The target is the HigA family addiction module antidote protein from Erythrobacteraceae.

Target sequence: MGTATQFRTEHPGHPGRFLKIKLIDERGISVTEAAKALGVARPSLSKLINQRVHLSPEMAVRLEKAFGFPLEAMMQMQTAFDIAEARKKNREIEVQPFQFVGTTSMSQSANREAVR

Starting nanobody, numbered sequentially along the chain: QVQLQESGGGLVQAGGSLRLSCAASGRTSSLFIIGWFRKAPGKEREFVAAIQVWAGIIYYADSVKGRFAFSRDNAKNTVYLQMNSLKPEDTAVYYCVAASEYIKDVALAEKYDYWGQGTQVTVSS

Co-folded model of the target and the binder:
Amino acid sequence: MGTATQFRTEHPGHPGRFLKIKLIDERGISVTEAAKALGVARPSLSKLINQRVHLSPEMAVRLEKAFGFPLEAMMQMQTAFDIAEARKKNREIEVQPFQFVGTTSMSQSANREAVR
Amino acid sequence: QVQLQESGGGLVQAGGSLRLSCAASGRTSSLFIIGWFRKAPGKEREFVAAIQVWAGIIYYADSVKGRFAFSRDNAKNTVYLQMNSLKPEDTAVYYCVAASEYIKDVALAEKYDYWGQGTQVTVSS
Repeated sequence: MGTATQFRTEHPGHPGRFLKIKLIDERGISVTEAAKALGVARPSLSKLINQRVHLSPEMAVRLEKAFGFPLEAMMQMQTAFDIAEARKKNREIEVQPFQFVGTTSMSQSANREAVR
Repeated sequence: QVQLQESGGGLVQAGGSLRLSCAASGRTSSLFIIGWFRKAPGKEREFVAAIQVWAGIIYYADSVKGRFAFSRDNAKNTVYLQMNSLKPEDTAVYYCVAASEYIKDVALAEKYDYWGQGTQVTVSS
């Protein structure tokens, strides 16, 4: 991987959508059967598949053990989704950059106005 | 199960631009990653760019970052590679690639299940 170092997040989906397709629909098992294999209550899995809760690290471990979905990939999906949701709320959060005043080199006085 | 068809290759002068397209058909909902490799004469296949479909994470090879832009349309059945500031060393056959399983190292060509037929990009000096 030494040459593929850059990435961007574009339109990430909730991990629940992935699991509905790859765990339930493609494998042809019920939510009840999947929950039993995962050792969780059916409503817990159903909430995740219906995108009502986050994918937790514990559930990601269970998914890896029971169904082979790599832990890192599953947590990357959840993280990407969380970042995208945070970006949507960015415009509603009013916070100004912290300004570091009183620290000035003698050679940079003309550039102090570019702190925006 | 999945077919990939590239288009948009051709001859272009150095500094020019091309846009490659890859149309995916078949069981495209099963795809985990879709992207581009290239093969130049005398060189091994080289990773160019890819998207992890479900997380939306886009990877670029260092050799193309800042010059190439990967995108997909809203239907997610077609991906594009916008190639700007082309150089003679970008001359290669460009392959659309895809896999239905997670790939930890996206640059490993042998991990990709599906390959298009390739489209030639030639950059003249």

Every structure and every outcome below is computed by a structure prediction model; none has been checked by experiment.

Step 1 carries two mutations, I57->T and S100->R. The predicted binding outcome for the pair, with the parent sequence (here the starting nanobody) as the point of comparison, is a loss. I57 sits in CDR2 and packs against the target's F7, while S100, in CDR3, makes only marginal contact with the target's K22. In the variant, neither T57 nor R100 is placed reliably, so no new contact can be read for either. A likely factor is that threonine, smaller and more polar than isoleucine, is a poorer partner for F7, but the two mutations are not separated here. The parent stays as it was.

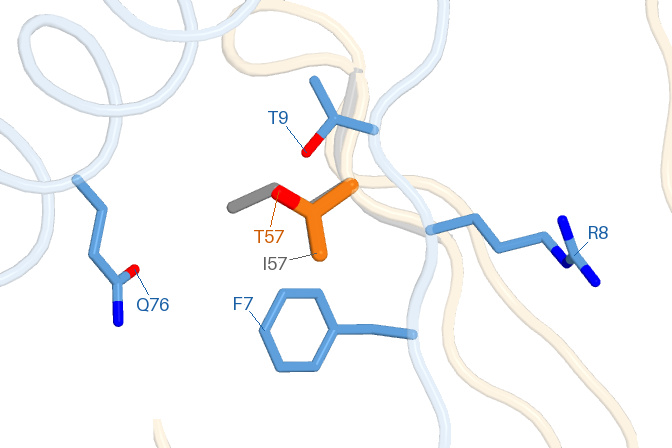
Close-up of I57->T, laid onto the earlier design's pose, with the old side chain gray, the new one orange, and target residues F7, R8, T9 and Q76 blue. In every panel, a dashed line is a polar contact in that particular model; the description keeps to bonds found in a majority of the models.

Step 2 is a single mutation, G56->R. Were the binder to take on G56->R, the predicted result would be a loss of binding. G56 is a CDR2 residue with no side chain, and it meets the target through a hydrogen bond between its own backbone and the backbone of E10. The position of R56 is not predicted reliably. On charge alone, an arginine near a glutamate might look attractive, so the result is instructive: perhaps the long side chain is simply too bulky for a place where the backbone itself does the work. The parent is again unchanged.

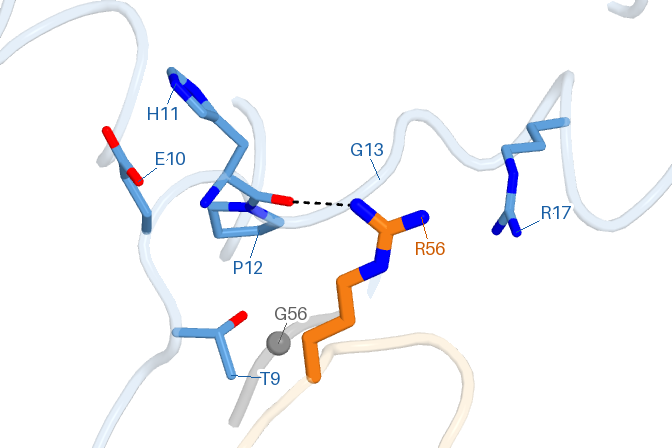
Close-up of G56->R with target residues T9, E10, H11, P12, G13 and R17.

Step 3 combines F32->W in CDR1 with Y102->W in CDR3. Binding is evaluated for the pair, which helps predicted binding by a large margin. F32 packs on the target's F18 and M77; W32 keeps both and adds A73. Y102 packs on P70 and A73; W102 keeps A73, trades P70 for E72, and hydrogen-bonds to Q76. Nearby, W54 now also reaches K22 and I57 reaches Q76, while a backbone hydrogen bond to K22 passes from S30 to S29. The larger aromatic surface of tryptophan probably matters, though this step alone cannot divide the credit. Both mutations are carried forward, and the parent sequence now has W32 and W102.

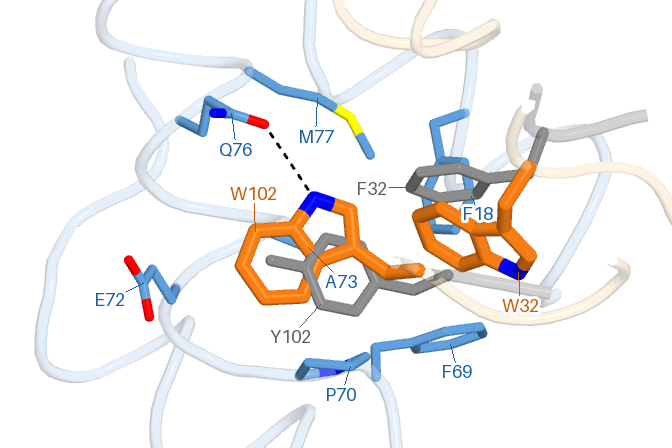
Close-up of F32->W and Y102->W with target residues F18, F69, P70, E72, A73, Q76 and M77.

Step 4 pairs Y59->I in CDR2 with W102->F in CDR3. The double change is predicted to hurt binding badly. In the parent, Y59 and W102 each hydrogen-bond to the target's Q76. I59 packs on A4 and Q6 instead, and F102 packs on P70 and A73. I57 also loses its contact with A80. Neither isoleucine nor phenylalanine has a side chain able to hydrogen-bond, which may explain part of the loss, but the pair leaves the shares unknown. The parent keeps Y59 and W102.

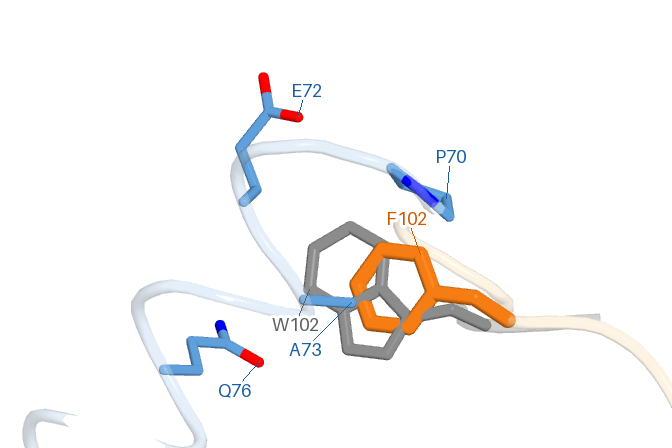
Close-up of W102->F with target residues P70, E72, A73 and Q76.

Step 5 changes position 102 alone, W102->Y. Entry for the W102->Y variant of this binder. Verdict: a much impaired binder, by prediction. W102 packs on the target's E72 and A73 and hydrogen-bonds to Q76. Y102 packs on P70 and A73, with no bond to Q76. S29 also loses its backbone hydrogen bond to K22, and I57 its contact with A80. Tyrosine is aromatic too, but smaller, and that difference in size may be what counts. Because nothing else is mutated, this step ties a large predicted penalty to losing W102. The parent is unchanged.

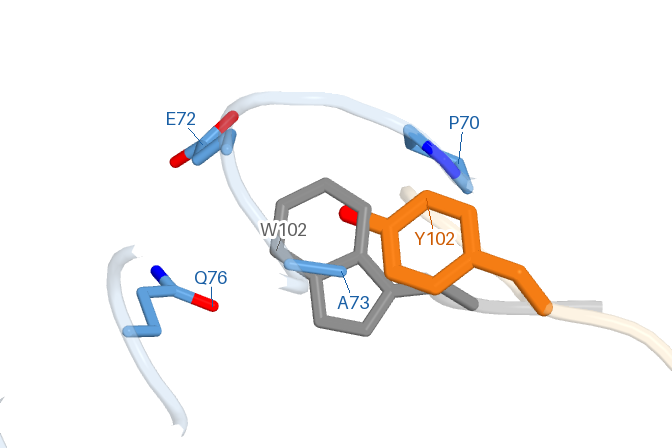
Close-up of W102->Y with target residues P70, E72, A73 and Q76.

Step 6 makes the matching test in CDR1, W32->Y. The predicted binding outcome, with the parent sequence as the point of comparison, is a large loss. W32 packs on the target's F18, A73 and M77. Y32 still touches F18 and picks up K22, but it lets go of A73 and M77. The effect spreads: W102 loses its hydrogen bond to Q76, and the backbone bond to K22 moves from S29 back to S30. A smaller ring system probably cannot span the same nonpolar patch. Together with step 5, this suggests that both tryptophans matter, not just one. The parent keeps W32.

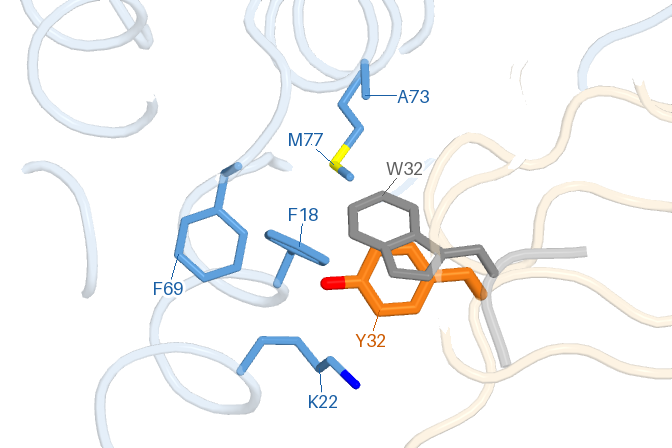
Close-up of W32->Y with target residues F18, K22, F69, A73 and M77.

Step 7 brings W54->Y in CDR2 together with W102->Y in CDR3. Were the binder to take on both, the predicted result would be a large loss of binding. W54 packs on the target's F18, I21, K22 and M77, and Y54 keeps all of these except I21. Y102 again packs on P70 and A73, without the bond to Q76. I57 and Y59 lose their own contacts with Q76 as well. Each tyrosine offers less surface than the tryptophan it replaces. W102->Y is already costly alone, so this pair says little about position 54. The parent stands.

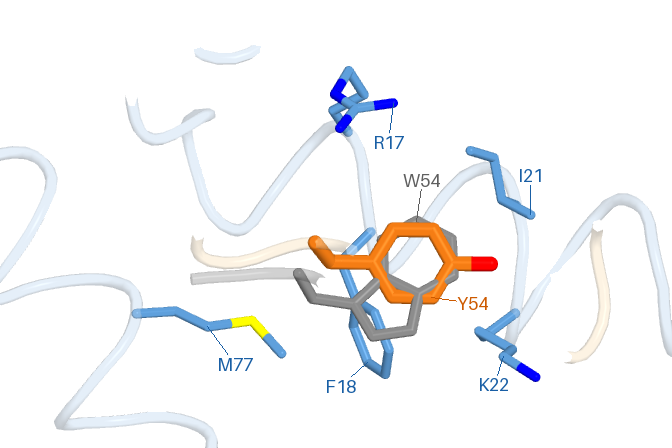
Close-up of W54->Y with target residues R17, F18, I21, K22 and M77.

Step 8 is a small mutation in CDR3, A107->S. Binding is evaluated for A107->S, which neither helps nor hurts in the prediction. A107 packs on the target's G2, and S107 has no steady contact with the target. Serine is close to alanine in size, and the contact being lost is a minor one, so it is perhaps unsurprising that little changes. The lesson is that a lost contact is not always a lost binder. With nothing gained, the parent keeps A107.

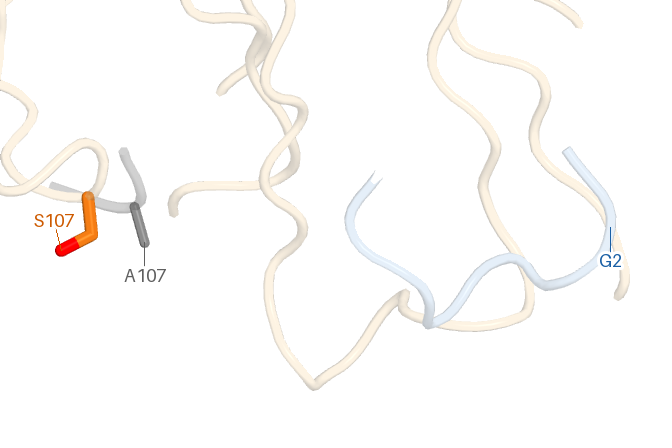
Close-up of A107->S with target residue G2.

Step 9 takes W54->Y by itself. The W54->Y change is predicted to hurt binding. The contacts shift just as they do in the double mutant: Y54 still packs on the target's F18, K22 and M77, but no longer on I21. The smaller ring probably leaves part of this nonpolar surface uncovered. Now the effect belongs to position 54 alone, and tyrosine there is a partial substitute at best. The parent keeps W54.

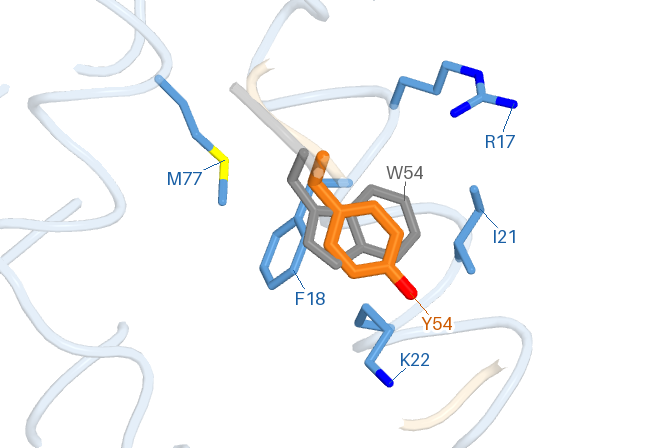
Close-up of W54->Y, as a single mutation, with target residues R17, F18, I21, K22 and M77.

Step 10 changes another CDR2 residue, Q52->F. Entry for the Q52->F variant of this binder. Verdict: an improved binder, by prediction. Q52 makes only marginal contact with the target's Q76, whereas F52 packs on A73 and M77. W32 also reaches F69. There are costs: S29 loses its backbone bond to K22, I57 its contact with A80, and Y59 its hydrogen bond to Q76. The likely reason for the net gain is that a nonpolar aromatic ring suits A73 and M77 better than a polar amide does. F52 is carried forward, so the parent sequence now has W32, F52 and W102.

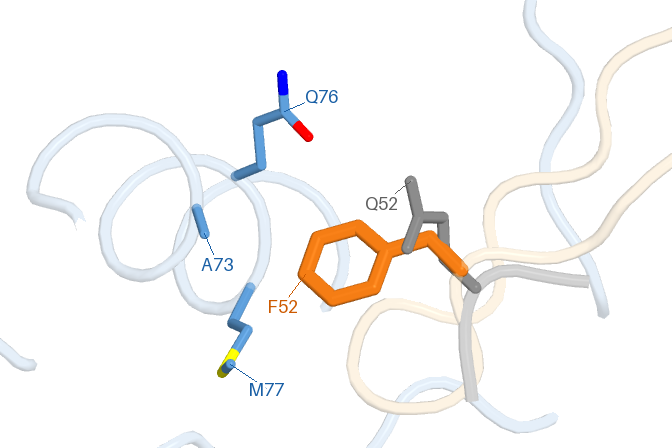
Close-up of Q52->F with target residues A73, Q76 and M77.

Step 11 pairs I58->L in CDR2 with K104->Y in CDR3. The predicted binding outcome for the pair, with the new parent as the point of comparison, is a loss. I58 holds the target's F7 through a backbone-to-backbone hydrogen bond, and L58 keeps it. K104 forms a salt bridge with E72, and Y104 has no steady contact with the target. F47, in the framework, gains packing on A4. Tyrosine lacks the positive charge that pairs with E72, which is the plainer suspect, although the leucine is not cleared. The parent keeps I58 and K104.

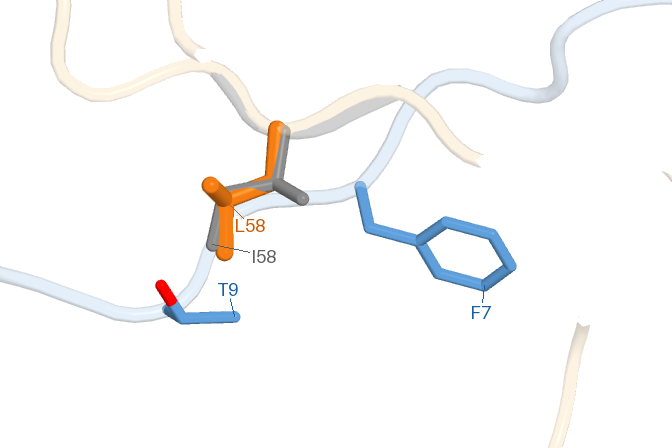
Close-up of I58->L with target residues F7 and T9.

Step 12 joins W102->Y with A107->L, both in CDR3. Were the binder to take on both, the predicted result would be a large loss of binding. Yet Y102 keeps the parent's packing on the target's P70, E72 and A73 and even hydrogen-bonds to Q76, while L107 packs on G2 and T3. S29 and F47 also gain contacts, with K22 and A4. The one listed loss is the salt bridge between K104 and E72, which removes a pairing of opposite charges. That may contribute, but the contacts do not really account for so large a drop. The parent is unchanged.

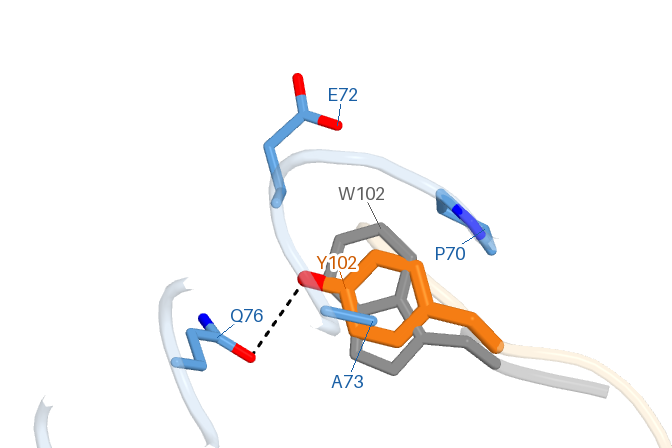
Close-up of W102->Y, in the variant that also carries A107->L, with target residues P70, E72, A73 and Q76.

Step 13 returns to CDR2 with W54->L. Binding is evaluated for W54->L, which hurts predicted binding by a large margin. W54 packs on the target's F18, I21, K22 and M77, and the position of L54 is not predicted reliably. Leucine is nonpolar, but it is smaller and has no aromatic ring. Set beside the milder loss with tyrosine, this hints that a broad aromatic side chain is what the position needs. The parent keeps W54.

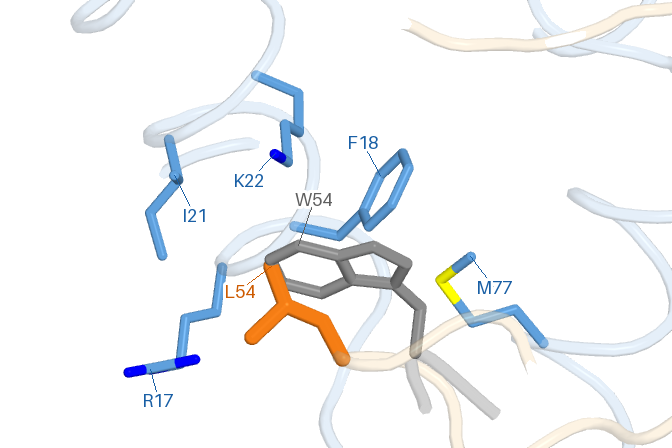
Close-up of W54->L with target residues R17, F18, I21, K22 and M77.

Step 14 enlarges a small CDR2 residue, A55->M. The A55->M change is predicted to hurt binding badly. A55 packs on the target's M77. M55 keeps that and adds A73 and Q76, so at its own position it looks better. Its neighbors tell another story: F52 loses its packing on A73 and M77, and W32 loses F69. The longer side chain probably takes up room that F52 needs. The parent keeps A55.

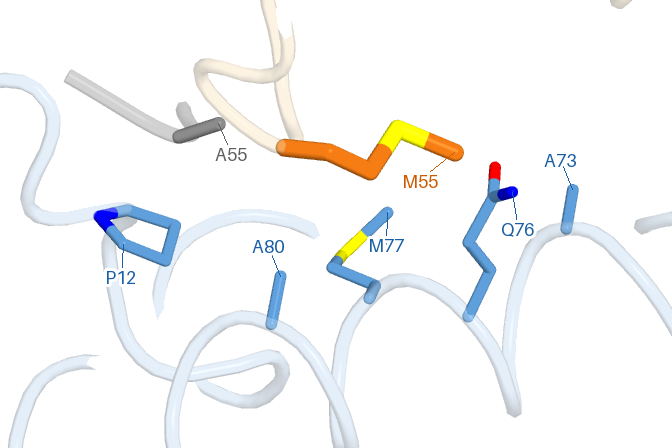
Close-up of A55->M with target residues P12, A73, Q76, M77 and A80.

Step 15 combines S30->K in CDR1 with Y59->F in CDR2. Entry for this double variant of the binder. Verdict: a much impaired binder, by prediction. S30 sits at the edge of the target's K22, and K30 does no more. Y59 packs on T5, and F59 packs on Q6. F47, I57 and D62 each gain a contact, with A4, A80 and T5, so the contact changes do not explain the result. One possible factor is repulsion between K30 and K22, both positively charged. The parent keeps S30 and Y59.

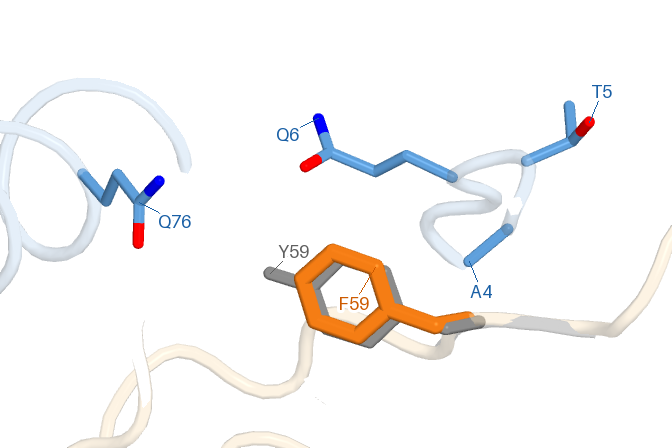
Close-up of Y59->F with target residues A4, T5, Q6 and Q76.

Step 16 changes two CDR2 residues, A55->V and Y59->M. The predicted binding outcome for the pair, with the parent sequence as the point of comparison, is a large loss. V55 packs on the target's Q76 as well as M77, and M59 exchanges T5 for A4 and Q6. As with methionine at 55, F52 loses A73 and M77, and W32 loses F69. Valine is also bulkier than alanine, so crowding is again a reasonable inference, though M59 may share the blame. The parent is unchanged.

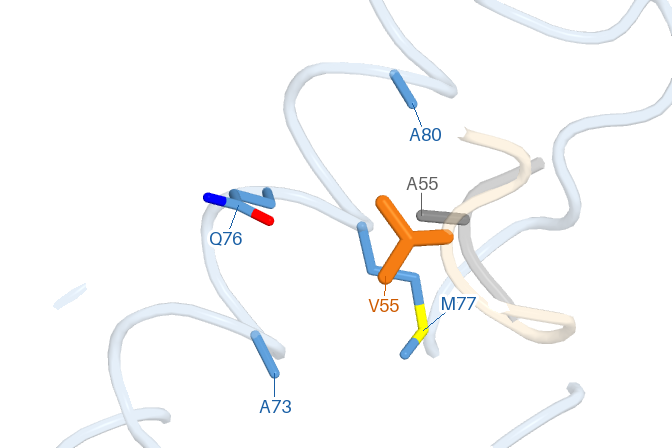
Close-up of A55->V with target residues A73, Q76, M77 and A80.

Step 17 pairs W102->D with D105->G, both in CDR3. Were the binder to take on both, the predicted result would be a large loss of binding. W102 packs on the target's P70, E72 and A73, and D102 has no steady contact with any of them. Position 105 has none before or after. The salt bridge between K104 and E72 disappears, while W32, F47 and I103 pick up packing on P70, A4 and A73. Aspartate is small and carries the same negative charge as E72, so it is probably a poor fit here. The parent keeps W102 and D105.

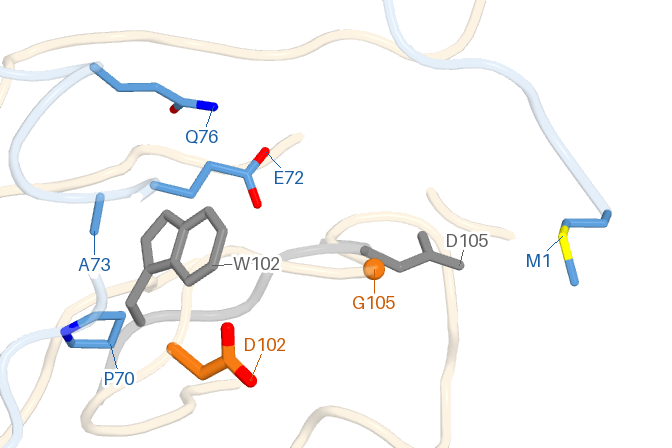
Close-up of W102->D and D105->G with target residues M1, P70, E72, A73 and Q76.

The best design overall is therefore the parent reached at step 10, which differs from the starting nanobody by F32->W, Q52->F and Y102->W. It is predicted to bind far better than the start.

Best design: QVQLQESGGGLVQAGGSLRLSCAASGRTSSLWIIGWFRKAPGKEREFVAAIFVWAGIIYYADSVKGRFAFSRDNAKNTVYLQMNSLKPEDTAVYYCVAASEWIKDVALAEKYDYWGQGTQVTVSS

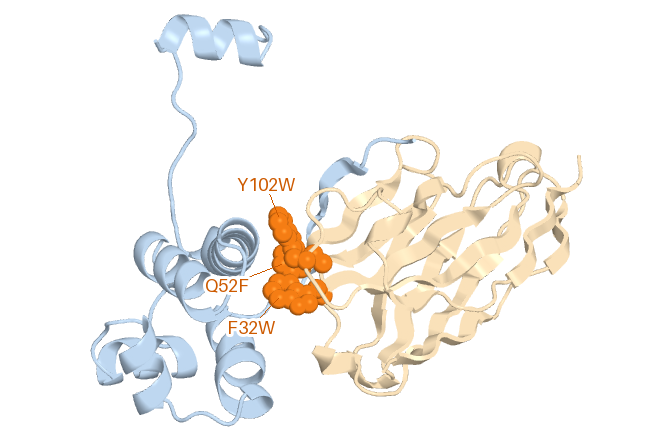
The whole final complex, with the target pale blue, the binder pale orange, and the side chains that differ from the start shown as orange spheres.

What does this target want from a binder? The predictions favor broad aromatic side chains against the nonpolar surface around the target's F18, F69, A73 and M77. At positions 32 and 54 they favor tryptophan: tyrosine costs binding at both, and leucine costs more than tyrosine at 54. Position 52 favors phenylalanine over glutamine. Position 102 favors tryptophan, beside P70, E72 and A73; tyrosine alone is a large loss, while phenylalanine and aspartate also do badly, though each is tested only with a second mutation.

Small residues matter just as much. Alanine at 55 appears to leave room for F52, and methionine there is costly even though it makes more contacts of its own; valine points the same way, in company with another change. Glycine at 56 is best left alone, since arginine is predicted to weaken binding.

Other lessons are more tentative. Keeping I57 against F7, Y59 near T5, and the positive charge of K104 opposite E72 all look sensible, but every mutation at these positions comes with a partner. Position 107 tolerates serine, so it seems to carry little of the interface. What the predictions advise against is trimming the tryptophans, adding bulk at 55 or 56, and judging a mutation only by the contacts its own side chain gains.